The target is a bacterial acylphosphatase.

Target sequence: MVIRRRVVISGLVQGVAFRWYTRSKARELGLLGWVRNLANGRVEATFEGEEQNVYKMIEWCRRGPSHSRVEDLKIYEESPTGEFSDFEIRHTGGTLW

Starting antibody Fv, numbered sequentially along each chain: VH: EVQLVESGGGLVQPGGSLRLSCAASGFNIFYYYIHWVRQAPGKGLEWVASILSLMDTTSYADSVKGRFTISADTSKNTAYLQMNSLRAEDTAVYYCAREPPFYIEITAGYFLEYWGQGTLVTVSS VL: DIQMTQSPSSLSASVGDRVTITCRASQSVYGNRLAWYQQKPGKAPKLLIYSASKLQSGVPSRFSGSRSGTDFTLTISSLQPEDFATYYCQQDYGSAILTFGQGTKVELK

The predicted pose of the binder on its target:
Amino acid sequence: MVIRRRVVISGLVQGVAFRWYTRSKARELGLLGWVRNLANGRVEATFEGEEQNVYKMIEWCRRGPSHSRVEDLKIYEESPTGEFSDFEIRHTGGTLW
Amino acid sequence: EVQLVESGGGLVQPGGSLRLSCAASGFNIFYYYIHWVRQAPGKGLEWVASILSLMDTTSYADSVKGRFTISADTSKNTAYLQMNSLRAEDTAVYYCAREPPFYIEITAGYFLEYWGQGTLVTVSS
Amino acid sequence: DIQMTQSPSSLSASVGDRVTITCRASQSVYGNRLAWYQQKPGKAPKLLIYSASKLQSGVPSRFSGSRSGTDFTLTISSLQPEDFATYYCQQDYGSAILTFGQGTKVELK
Repeated sequence: MVIRRRVVISGLVQGVAFRWYTRSKARELGLLGWVRNLANGRVEATFEGEEQNVYKMIEWCRRGPSHSRVEDLKIYEESPTGEFSDFEIRHTGGTLW
Repeated sequence: EVQLVESGGGLVQPGGSLRLSCAASGFNIFYYYIHWVRQAPGKGLEWVASILSLMDTTSYADSVKGRFTISADTSKNTAYLQMNSLRAEDTAVYYCAREPPFYIEITAGYFLEYWGQGTLVTVSS
Repeated sequence: DIQMTQSPSSLSASVGDRVTITCRASQSVYGNRLAWYQQKPGKAPKLLIYSASKLQSGVPSRFSGSRSGTDFTLTISSLQPEDFATYYCQQDYGSAILTFGQGTKVELK
């Protein structure tokens, strides 16, 4: 079953290659979507794909890569759209979207 | 209804072995961390081991590494703790416990929402 | 190695008292990754507070949690007869490896 989740990750999560490791892991799991820094120091990502692989990705984010310190993780359910063709790093958010 | 029922405790001699079971109902253990936590008579809580079948991940307390093995049989919805080379200090009530779903909006933390009633292991001559 | 030290180890109190229990980490703790449990004799522990300050469903509002630096506090605003029990704090080290405090016994005076 294909699902979509948006996550917002707080803590020591910028400047520690978090986005690069997230893209690498998401691609390994066959997930589509994106990851970006937010102006408030958080990291935001969207994962779309097979349910078990999205859950694996969320647990990976909860632990975080080496040198990061994940303090909080918020998860938002969203409907899958099929709009993504890859998993990308996006520019820093803080815009209206 | 979420339930966890431990079984397999009993009296065993030092150096012996026991296998504890944690039968789960009301949820699929494949998607949840299952933990073993023990409590020696009159003492505090001590974390022992954890498993998440989804990630193929296990962890152990230093005091039990190399002697205890946590596992799960998802077709039986049951977790196990194989305890070998038992010592007197392993005497305790052993609880299994479950974390909340890790995809709830609220937390990165690891904590224990549901607990079984425990099974007593006594290691004595 | 992270160790959790609870204080006091025990206390005596009367129904209606405000009770405060402190849990201190020996090192920096990841964010607000601390939980509080209540345990009565012969029973399994019961989750009260998670993420330092969030109340578990079904737990009375007289229970609250807070943080100041490395000190985490459980407060019972007005102690009830059913609150005489042992209380444990617990944190994680960014993974499913857990550490418990030694416990605080709350007894009827």

All structures and binding effects here are model predictions, and experiments might show something different.

## Trial 1: heavy 106

For the heavy Ile106→Thr variant, the interface with the target is predicted to bind better than that of the starting design. In CDR-H3, Ile106 only grazes target Asp72 and Leu73, whereas Thr106 rests against Lys74 on the same strand. Heavy Ala108 also gains contact with target Val70 and Glu71. The smaller, more polar side chain may let the loop settle along this charged strand. The variant becomes the incumbent, the best design so far and the basis for further substitutions.

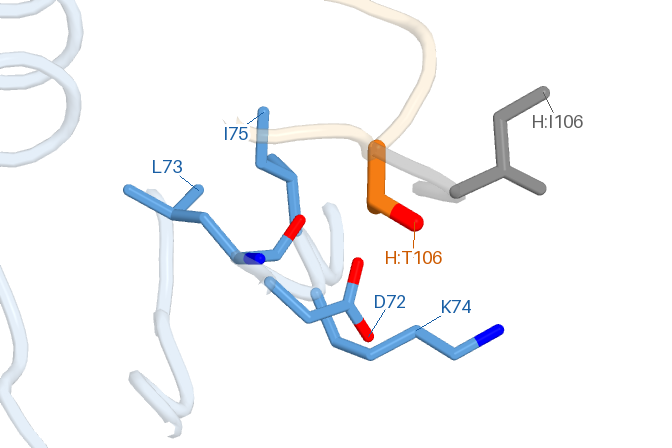
Heavy Ile106→Thr beside target Asp72, Leu73, Lys74 and Ile75, with the old side chain gray, the new one orange and target residues blue. These views use one predicted model apiece and draw its polar contacts as dashes; the text goes by what most predictions agree on, which may be fewer bonds.

## Trial 2: heavy 52 and 103

One would expect the heavy Leu52→Ser + heavy Tyr103→Phe variant to bind the target about as tightly as the incumbent. Shortening Leu52 in CDR-H2 removes its contact with target Glu59, although heavy Tyr110 now lies against that residue. In CDR-H3, Phe103 meets target Tyr55 just as the tyrosine does, so the hydroxyl appears dispensable. The substitutions could each be neutral or could offset each other, and neither is kept.

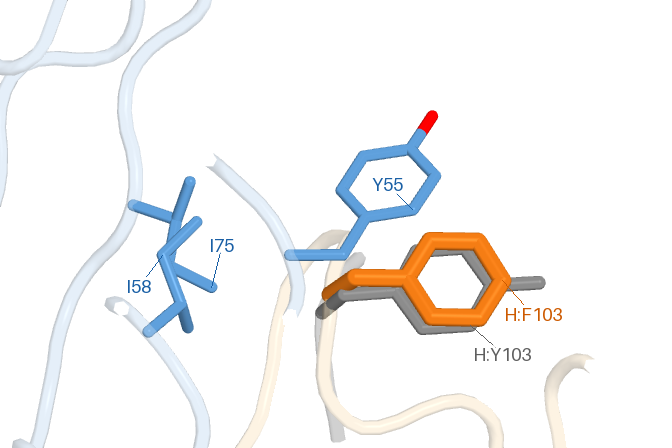
Heavy Tyr103→Phe with target Tyr55, Ile58 and Ile75.

## Trial 3: heavy 103 and light 95

Heavy Tyr103→Phe + light Ser95→Asn probably leaves the binder holding the target more tightly. Phe103 preserves the aromatic contact with target Tyr55, and light 95, in CDR-L3, only brushes target Arg63 as either residue. The differences lie elsewhere: heavy Glu105 forms a salt bridge with target Lys74, heavy Leu54 reaches target Gln52, and heavy Leu52 leaves target Glu59. This suggests a small shift in fit that cannot be assigned to either substitution alone. Both enter the incumbent.

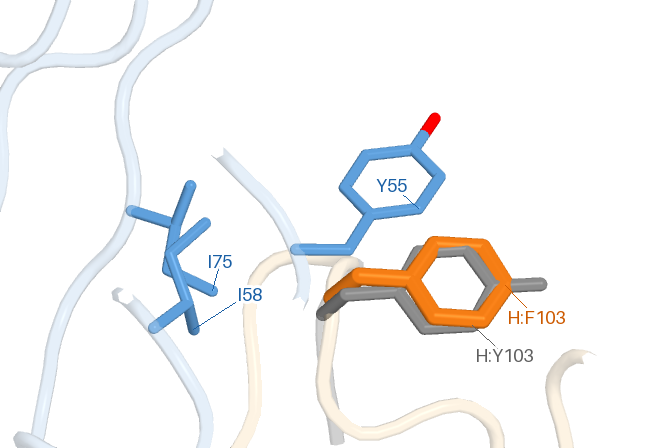
Heavy Tyr103→Phe shown against target Tyr55, Ile58 and Ile75.

## Trial 4: light 34 and 94

Between the incumbent and the light Leu34→Phe + light Gly94→Glu variant, the better predicted binder is the incumbent. Position 34 in CDR-L1 has no lasting target contact before or after, and Glu94 in CDR-L3 loses the glycine's marginal contact with target Arg63. The heavy Glu105 salt bridge to target Lys74 disappears, as does the hydrogen bond from the heavy Ala108 backbone to target Arg62. The added bulk may disturb CDR-H3 indirectly.

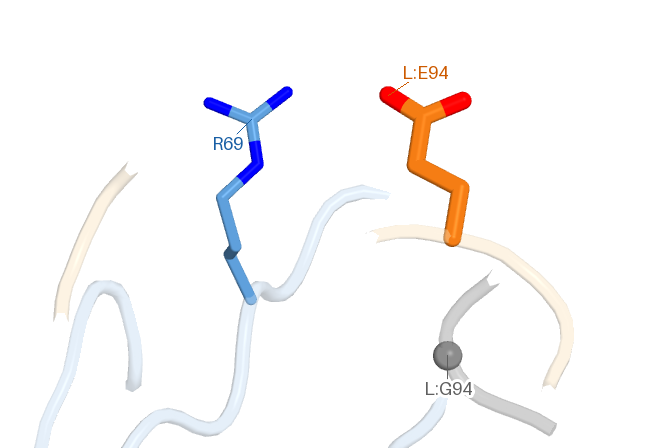
Light Gly94→Glu with target Arg69.

## Trial 5: heavy 33 and 102

Heavy Tyr33→His + heavy Phe102→Asp is predicted to destabilize the complex severely. Tyr33 in CDR-H1 lies against target Glu59 and hydrogen-bonds to it, but the shorter histidine hardly reaches it. Phe102 in CDR-H3 covers Tyr55, Glu59 and Arg62 on the target helix, while Asp102 holds none of them. A small carboxylate is probably a poor replacement for a ring so near target Glu59. A new salt bridge between light Lys54 and target Asp72 does not rescue the pair, which is discarded.

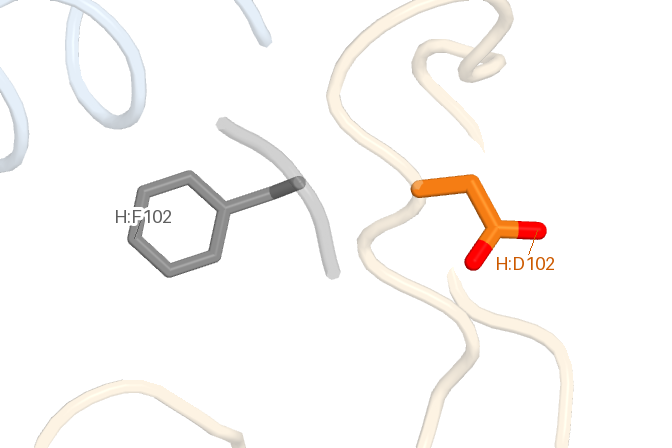
Heavy Phe102→Asp, with the old binder laid onto the new pose and no target residue close enough to draw.

## Trial 6: heavy 55 and 105

For the heavy Met55→Glu + heavy Glu105→Leu variant, the computed interface binds far worse than the incumbent's. Met55 in CDR-H2 spans target Lys56 and Glu59. Glu55 gains a salt bridge to target Arg63, but gives up Lys56 and sits against the like-charged Glu59. In CDR-H3, Leu105 loses both the packing and the salt bridge with target Lys74. Either mismatch could contribute, and the incumbent stands.

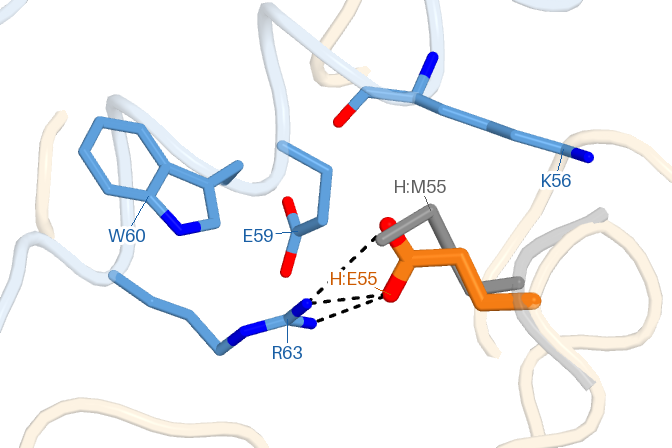
Heavy Met55→Glu with target Lys56, Glu59, Trp60 and Arg63.

## Trial 7: heavy 33 and light 95

The heavy Tyr33→Asn + light Asn95→Ser variant is expected to bind more weakly than the incumbent. Asn33 lacks the tyrosine's hydrogen bond and only skims target Glu59 and Arg62, while the restored light Ser95 falls away from target Arg63. CDR-H3 also loosens, losing contacts with target Tyr55, Arg62 and Lys74. As with histidine, a shorter polar side chain at heavy 33 seems unable to replace tyrosine, though the light-chain reversion may share the cost. Neither is kept.

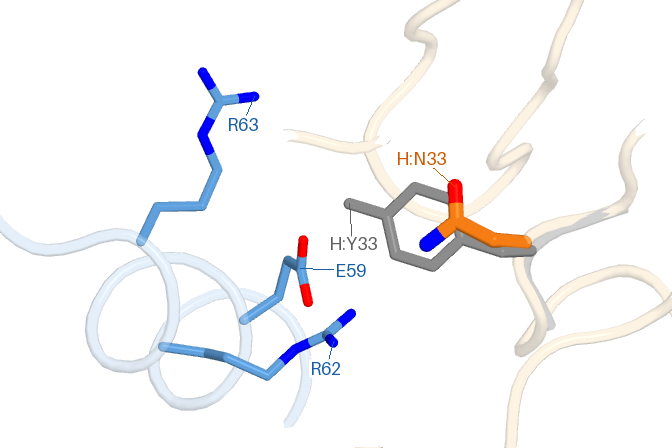
Heavy Tyr33→Asn with target Glu59, Arg62 and Arg63.

## Trial 8: light 94

Light Gly94→Tyr probably leaves the binder gripping the target less tightly. Despite its size, the tyrosine has only the same slight contact with target Arg63 as glycine. Heavy Tyr110 gains a hydrogen bond to that arginine, but heavy Phe102 loses target Tyr55. Together with the Glu94 variant, this suggests that CDR-L3 benefits from glycine's small size or backbone freedom here. Gly94 stays.

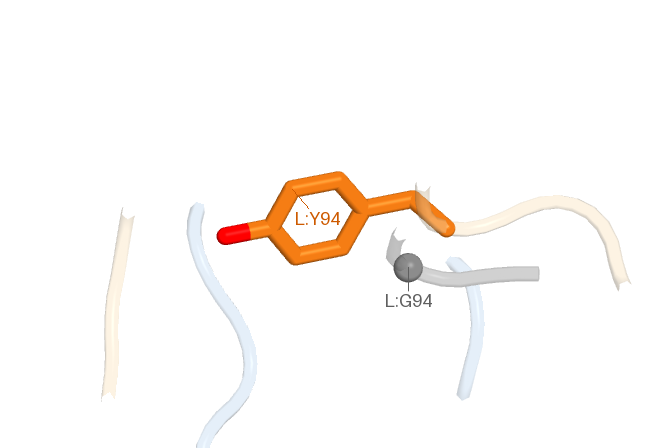
Light Gly94→Tyr, with no target residue close enough to draw.

## Trial 9: heavy 103 and light 33

Of the incumbent and the heavy Phe103→Ile + light Arg33→Phe variant, the incumbent is by far the better predicted binder. Ile103 still meets target Tyr55, though without a flat aromatic face. In CDR-L1, Arg33 hydrogen-bonds to the backbone of target Val70. Phenylalanine cannot donate that bond and instead lies against the acidic target Glu71. The loss of this polar anchor is a plausible cause, but it is not separated from the loss of the ring at heavy 103.

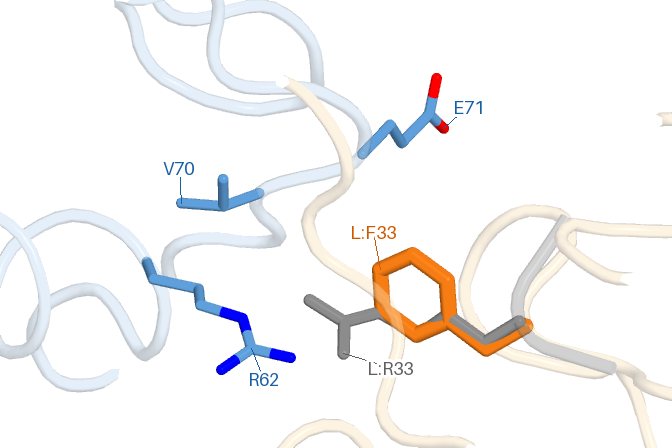
Light Arg33→Phe with target Arg62, Val70 and Glu71.

## Trial 10: heavy 102 and 110

The predicted outcome of heavy Phe102→Tyr + heavy Tyr110→Leu is a strongly destabilized complex. Tyr102 retains target Arg62 but loses Tyr55 and Glu59. Tyr110, also in CDR-H3, hydrogen-bonds to target Glu59 and lies against both it and Arg62, whereas leucine makes no stable contact. Tyrosine probably suits this spot because its ring can rest on the arginine while its hydroxyl reaches the glutamate. Both substitutions are dropped.

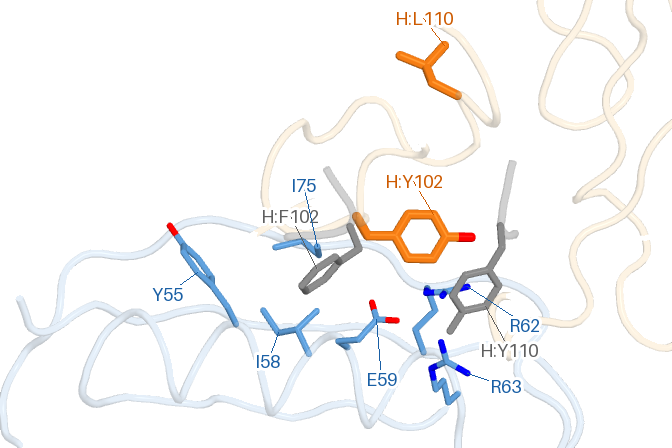
Heavy Phe102→Tyr + heavy Tyr110→Leu with target Tyr55, Ile58, Glu59, Arg62, Arg63 and Ile75.

## Trial 11: heavy 54 and 107

With heavy Leu54→Ile + heavy Thr107→Trp, the modelled interface binds worse. Leu54 in CDR-H2 fits against target Gln52, Tyr55 and Lys56, while isoleucine, which branches nearer the backbone, misses Tyr55. Trp107 in CDR-H3 remains as marginal as threonine against target Arg62, Asp72 and Leu73. The pair appears to give up some fit to the helix and gain nothing from the larger ring, and the incumbent is unchanged.

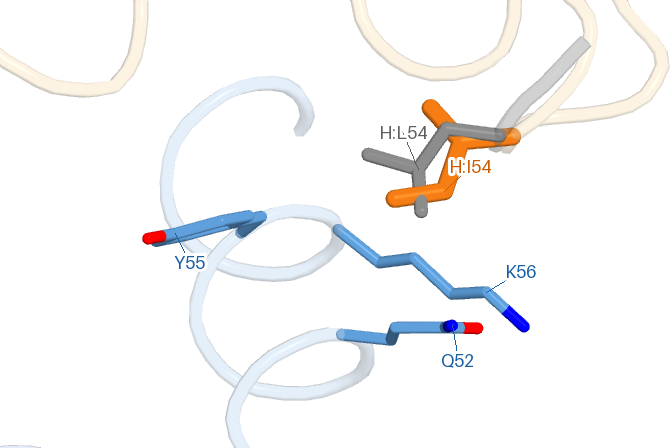
Heavy Leu54→Ile with target Gln52, Tyr55 and Lys56.

## Trial 12: heavy 33 and 99

One would expect the heavy Tyr33→Leu + heavy Glu99→Ser variant to bind much more weakly than the incumbent. Leu33 cannot hydrogen-bond to target Glu59, and Ser99 in CDR-H3 has neither the charge nor the reach for the salt bridge that Glu99 makes with target Arg62. Neither new residue keeps a target contact, and the heavy Ala108 backbone also releases Arg62. The polar network on the helix seems to unravel, and the variant is set aside.

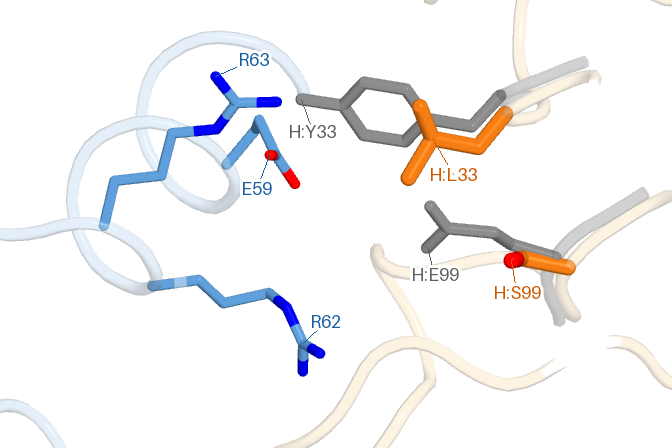
Heavy Tyr33→Leu + heavy Glu99→Ser with target Glu59, Arg62 and Arg63.

## Trial 13: heavy 54 and 106

Heavy Leu54→Glu + heavy Thr106→Asn probably leaves the binder holding the target far less tightly. In the incumbent, Leu54 sits on target Gln52, Tyr55 and Lys56, and Thr106 now lightly touches target Asp72 and Leu73. The variant has no reliably placed complex, so its contacts cannot explain the result. Burying a charge where leucine fits could be costly, but this remains conjecture. The incumbent stays.

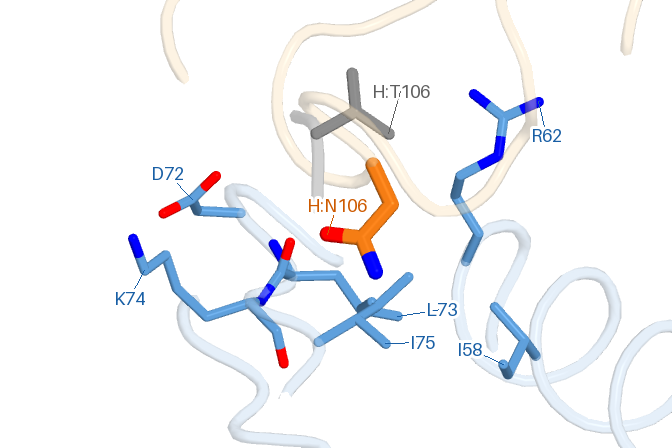
Heavy Thr106→Asn, with the variant laid onto the earlier design's pose, beside target Ile58, Arg62, Asp72, Leu73, Lys74 and Ile75.

## Trial 14: light 30

Between the incumbent and the light Tyr30→Ser variant, neither is predicted to be the clearly better binder. Tyr30 in CDR-L1 lies across target Arg69, Val70 and Glu71. Serine keeps only Arg69 but adds a hydrogen bond to it. The heavy Glu105 salt bridge to target Lys74 also lapses, so neither that bridge nor the light-chain ring appears essential. The incumbent is retained.

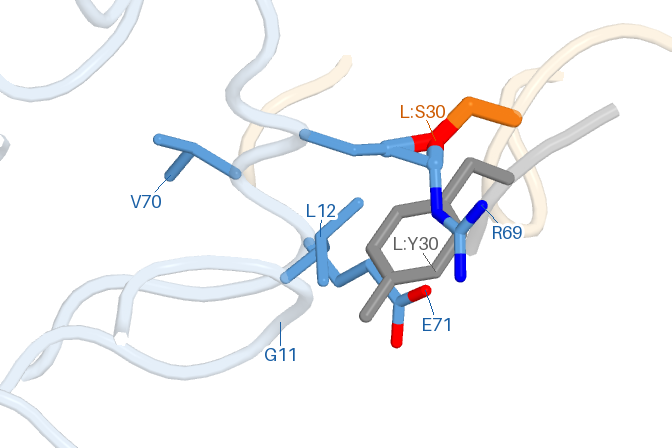
Light Tyr30→Ser with target Gly11, Leu12, Arg69, Val70 and Glu71.

## Trial 15: heavy 57 and light 30

Heavy Thr57→Glu + light Tyr30→Ser is predicted to stabilize the complex. Thr57 in CDR-H2 scarcely reaches target Arg63, while the longer, negatively charged glutamate forms a salt bridge with it. Light Ser30 here makes no lasting target contact. Because Tyr30→Ser alone is about neutral, Glu57 is the likely source of the gain. Unlike Glu55, it engages Arg63 without sacrificing an existing packing residue. Both substitutions enter the incumbent.

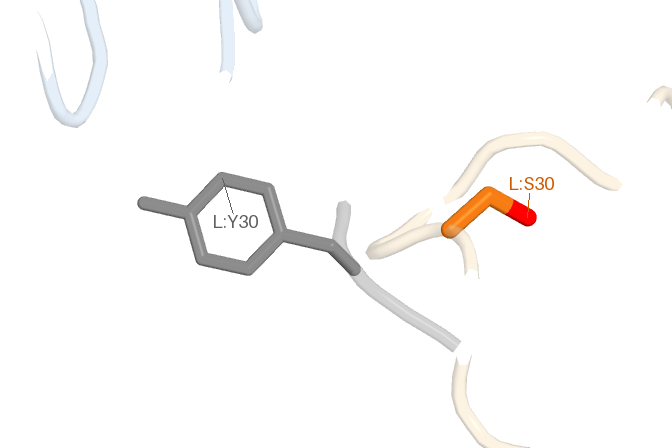
Light Tyr30→Ser, with the old binder laid onto the new pose and no target residue close enough to draw.

## Trial 16: heavy 53

For the heavy Ser53→Pro variant, the interface is predicted to bind about the same as the incumbent's. Neither residue has a persistent target contact, although heavy Tyr31 loses its packing against target Gln52. CDR-H2 seems to tolerate proline's rigid backbone here without profiting from it, and Ser53 stays.

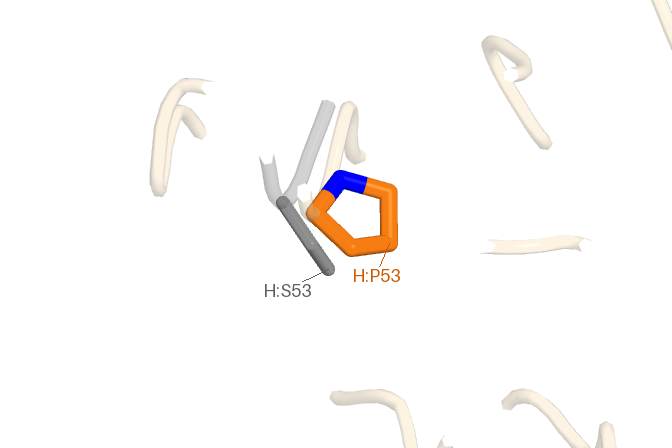
Heavy Ser53→Pro, with no target residue close enough to draw.

## Trial 17: heavy 31 and 110

The heavy Tyr31→Lys + heavy Tyr110→Thr variant is expected to bind far more weakly than the incumbent. Tyr31 in CDR-H1 rests on target Gln52 and Tyr55, while Tyr110 lies on target Arg62 and hydrogen-bonds to Glu59 and Arg63. The variant's position on the target is too uncertain to assign new contacts. Removing rings from both ends of this helical patch plausibly undermines the fit, and neither substitution is kept.

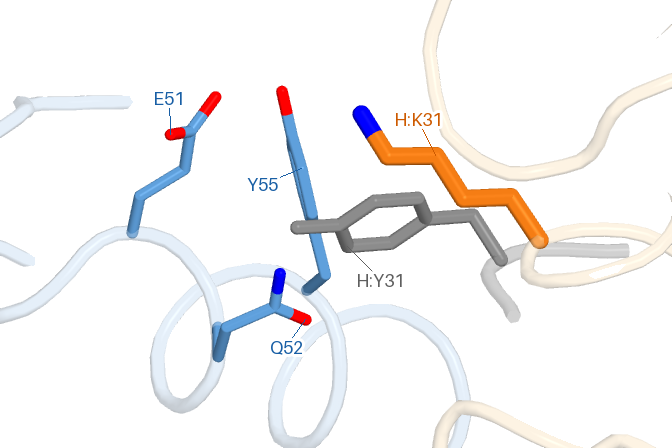
Heavy Tyr31→Lys with target Glu51, Gln52 and Tyr55.

## Final design

The best design is the incumbent from trial 15, carrying heavy Thr57→Glu + heavy Tyr103→Phe + heavy Ile106→Thr + light Tyr30→Ser + light Ser95→Asn. It is predicted to bind far better than the starting design, with a confidently modelled interface.

Final sequence: VH: EVQLVESGGGLVQPGGSLRLSCAASGFNIFYYYIHWVRQAPGKGLEWVASILSLMDETSYADSVKGRFTISADTSKNTAYLQMNSLRAEDTAVYYCAREPPFFIETTAGYFLEYWGQGTLVTVSS VL: DIQMTQSPSSLSASVGDRVTITCRASQSVSGNRLAWYQQKPGKAPKLLIYSASKLQSGVPSRFSGSRSGTDFTLTISSLQPEDFATYYCQQDYGNAILTFGQGTKVELK

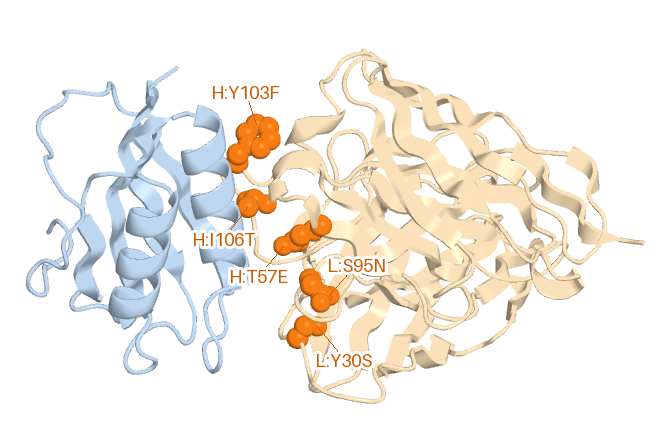
The whole final complex, with the target pale blue, the binder pale orange and side chains that differ from the start as orange spheres.

## What the target wants

The predictions favor a binder that covers the target helix from Gln52 to Arg63, mainly through the heavy chain. Target Gln52, Tyr55 and Lys56 take aromatic and nonpolar partners, supplied by heavy Phe30, Tyr31, Leu54, Met55, Phe102 and Phe103. Target Glu59 is best met by the tyrosine hydroxyls of heavy 33 and 110. Target Arg62 and Arg63 favor carboxylates, at heavy 99 and 57 respectively.

Along target Val70 to Lys74, the predictions favor small residues at heavy 106 to 109. Their backbone hydrogen-bonds to target Glu71 and Leu73 on the strand and to Arg62 on the helix. Light Arg33 anchors the backbone of target Val70, and heavy Glu105 adds a seemingly less critical salt bridge to target Lys74. Light 30 and heavy 53 tolerate the changes tried.

The predictions disfavor replacing the tyrosines at heavy 33 and 110, placing acids at the packing positions heavy 54, 55 and 102, and enlarging light Gly94. Except for light 94, these warnings rest on paired substitutions, so the cost at each position is inferred.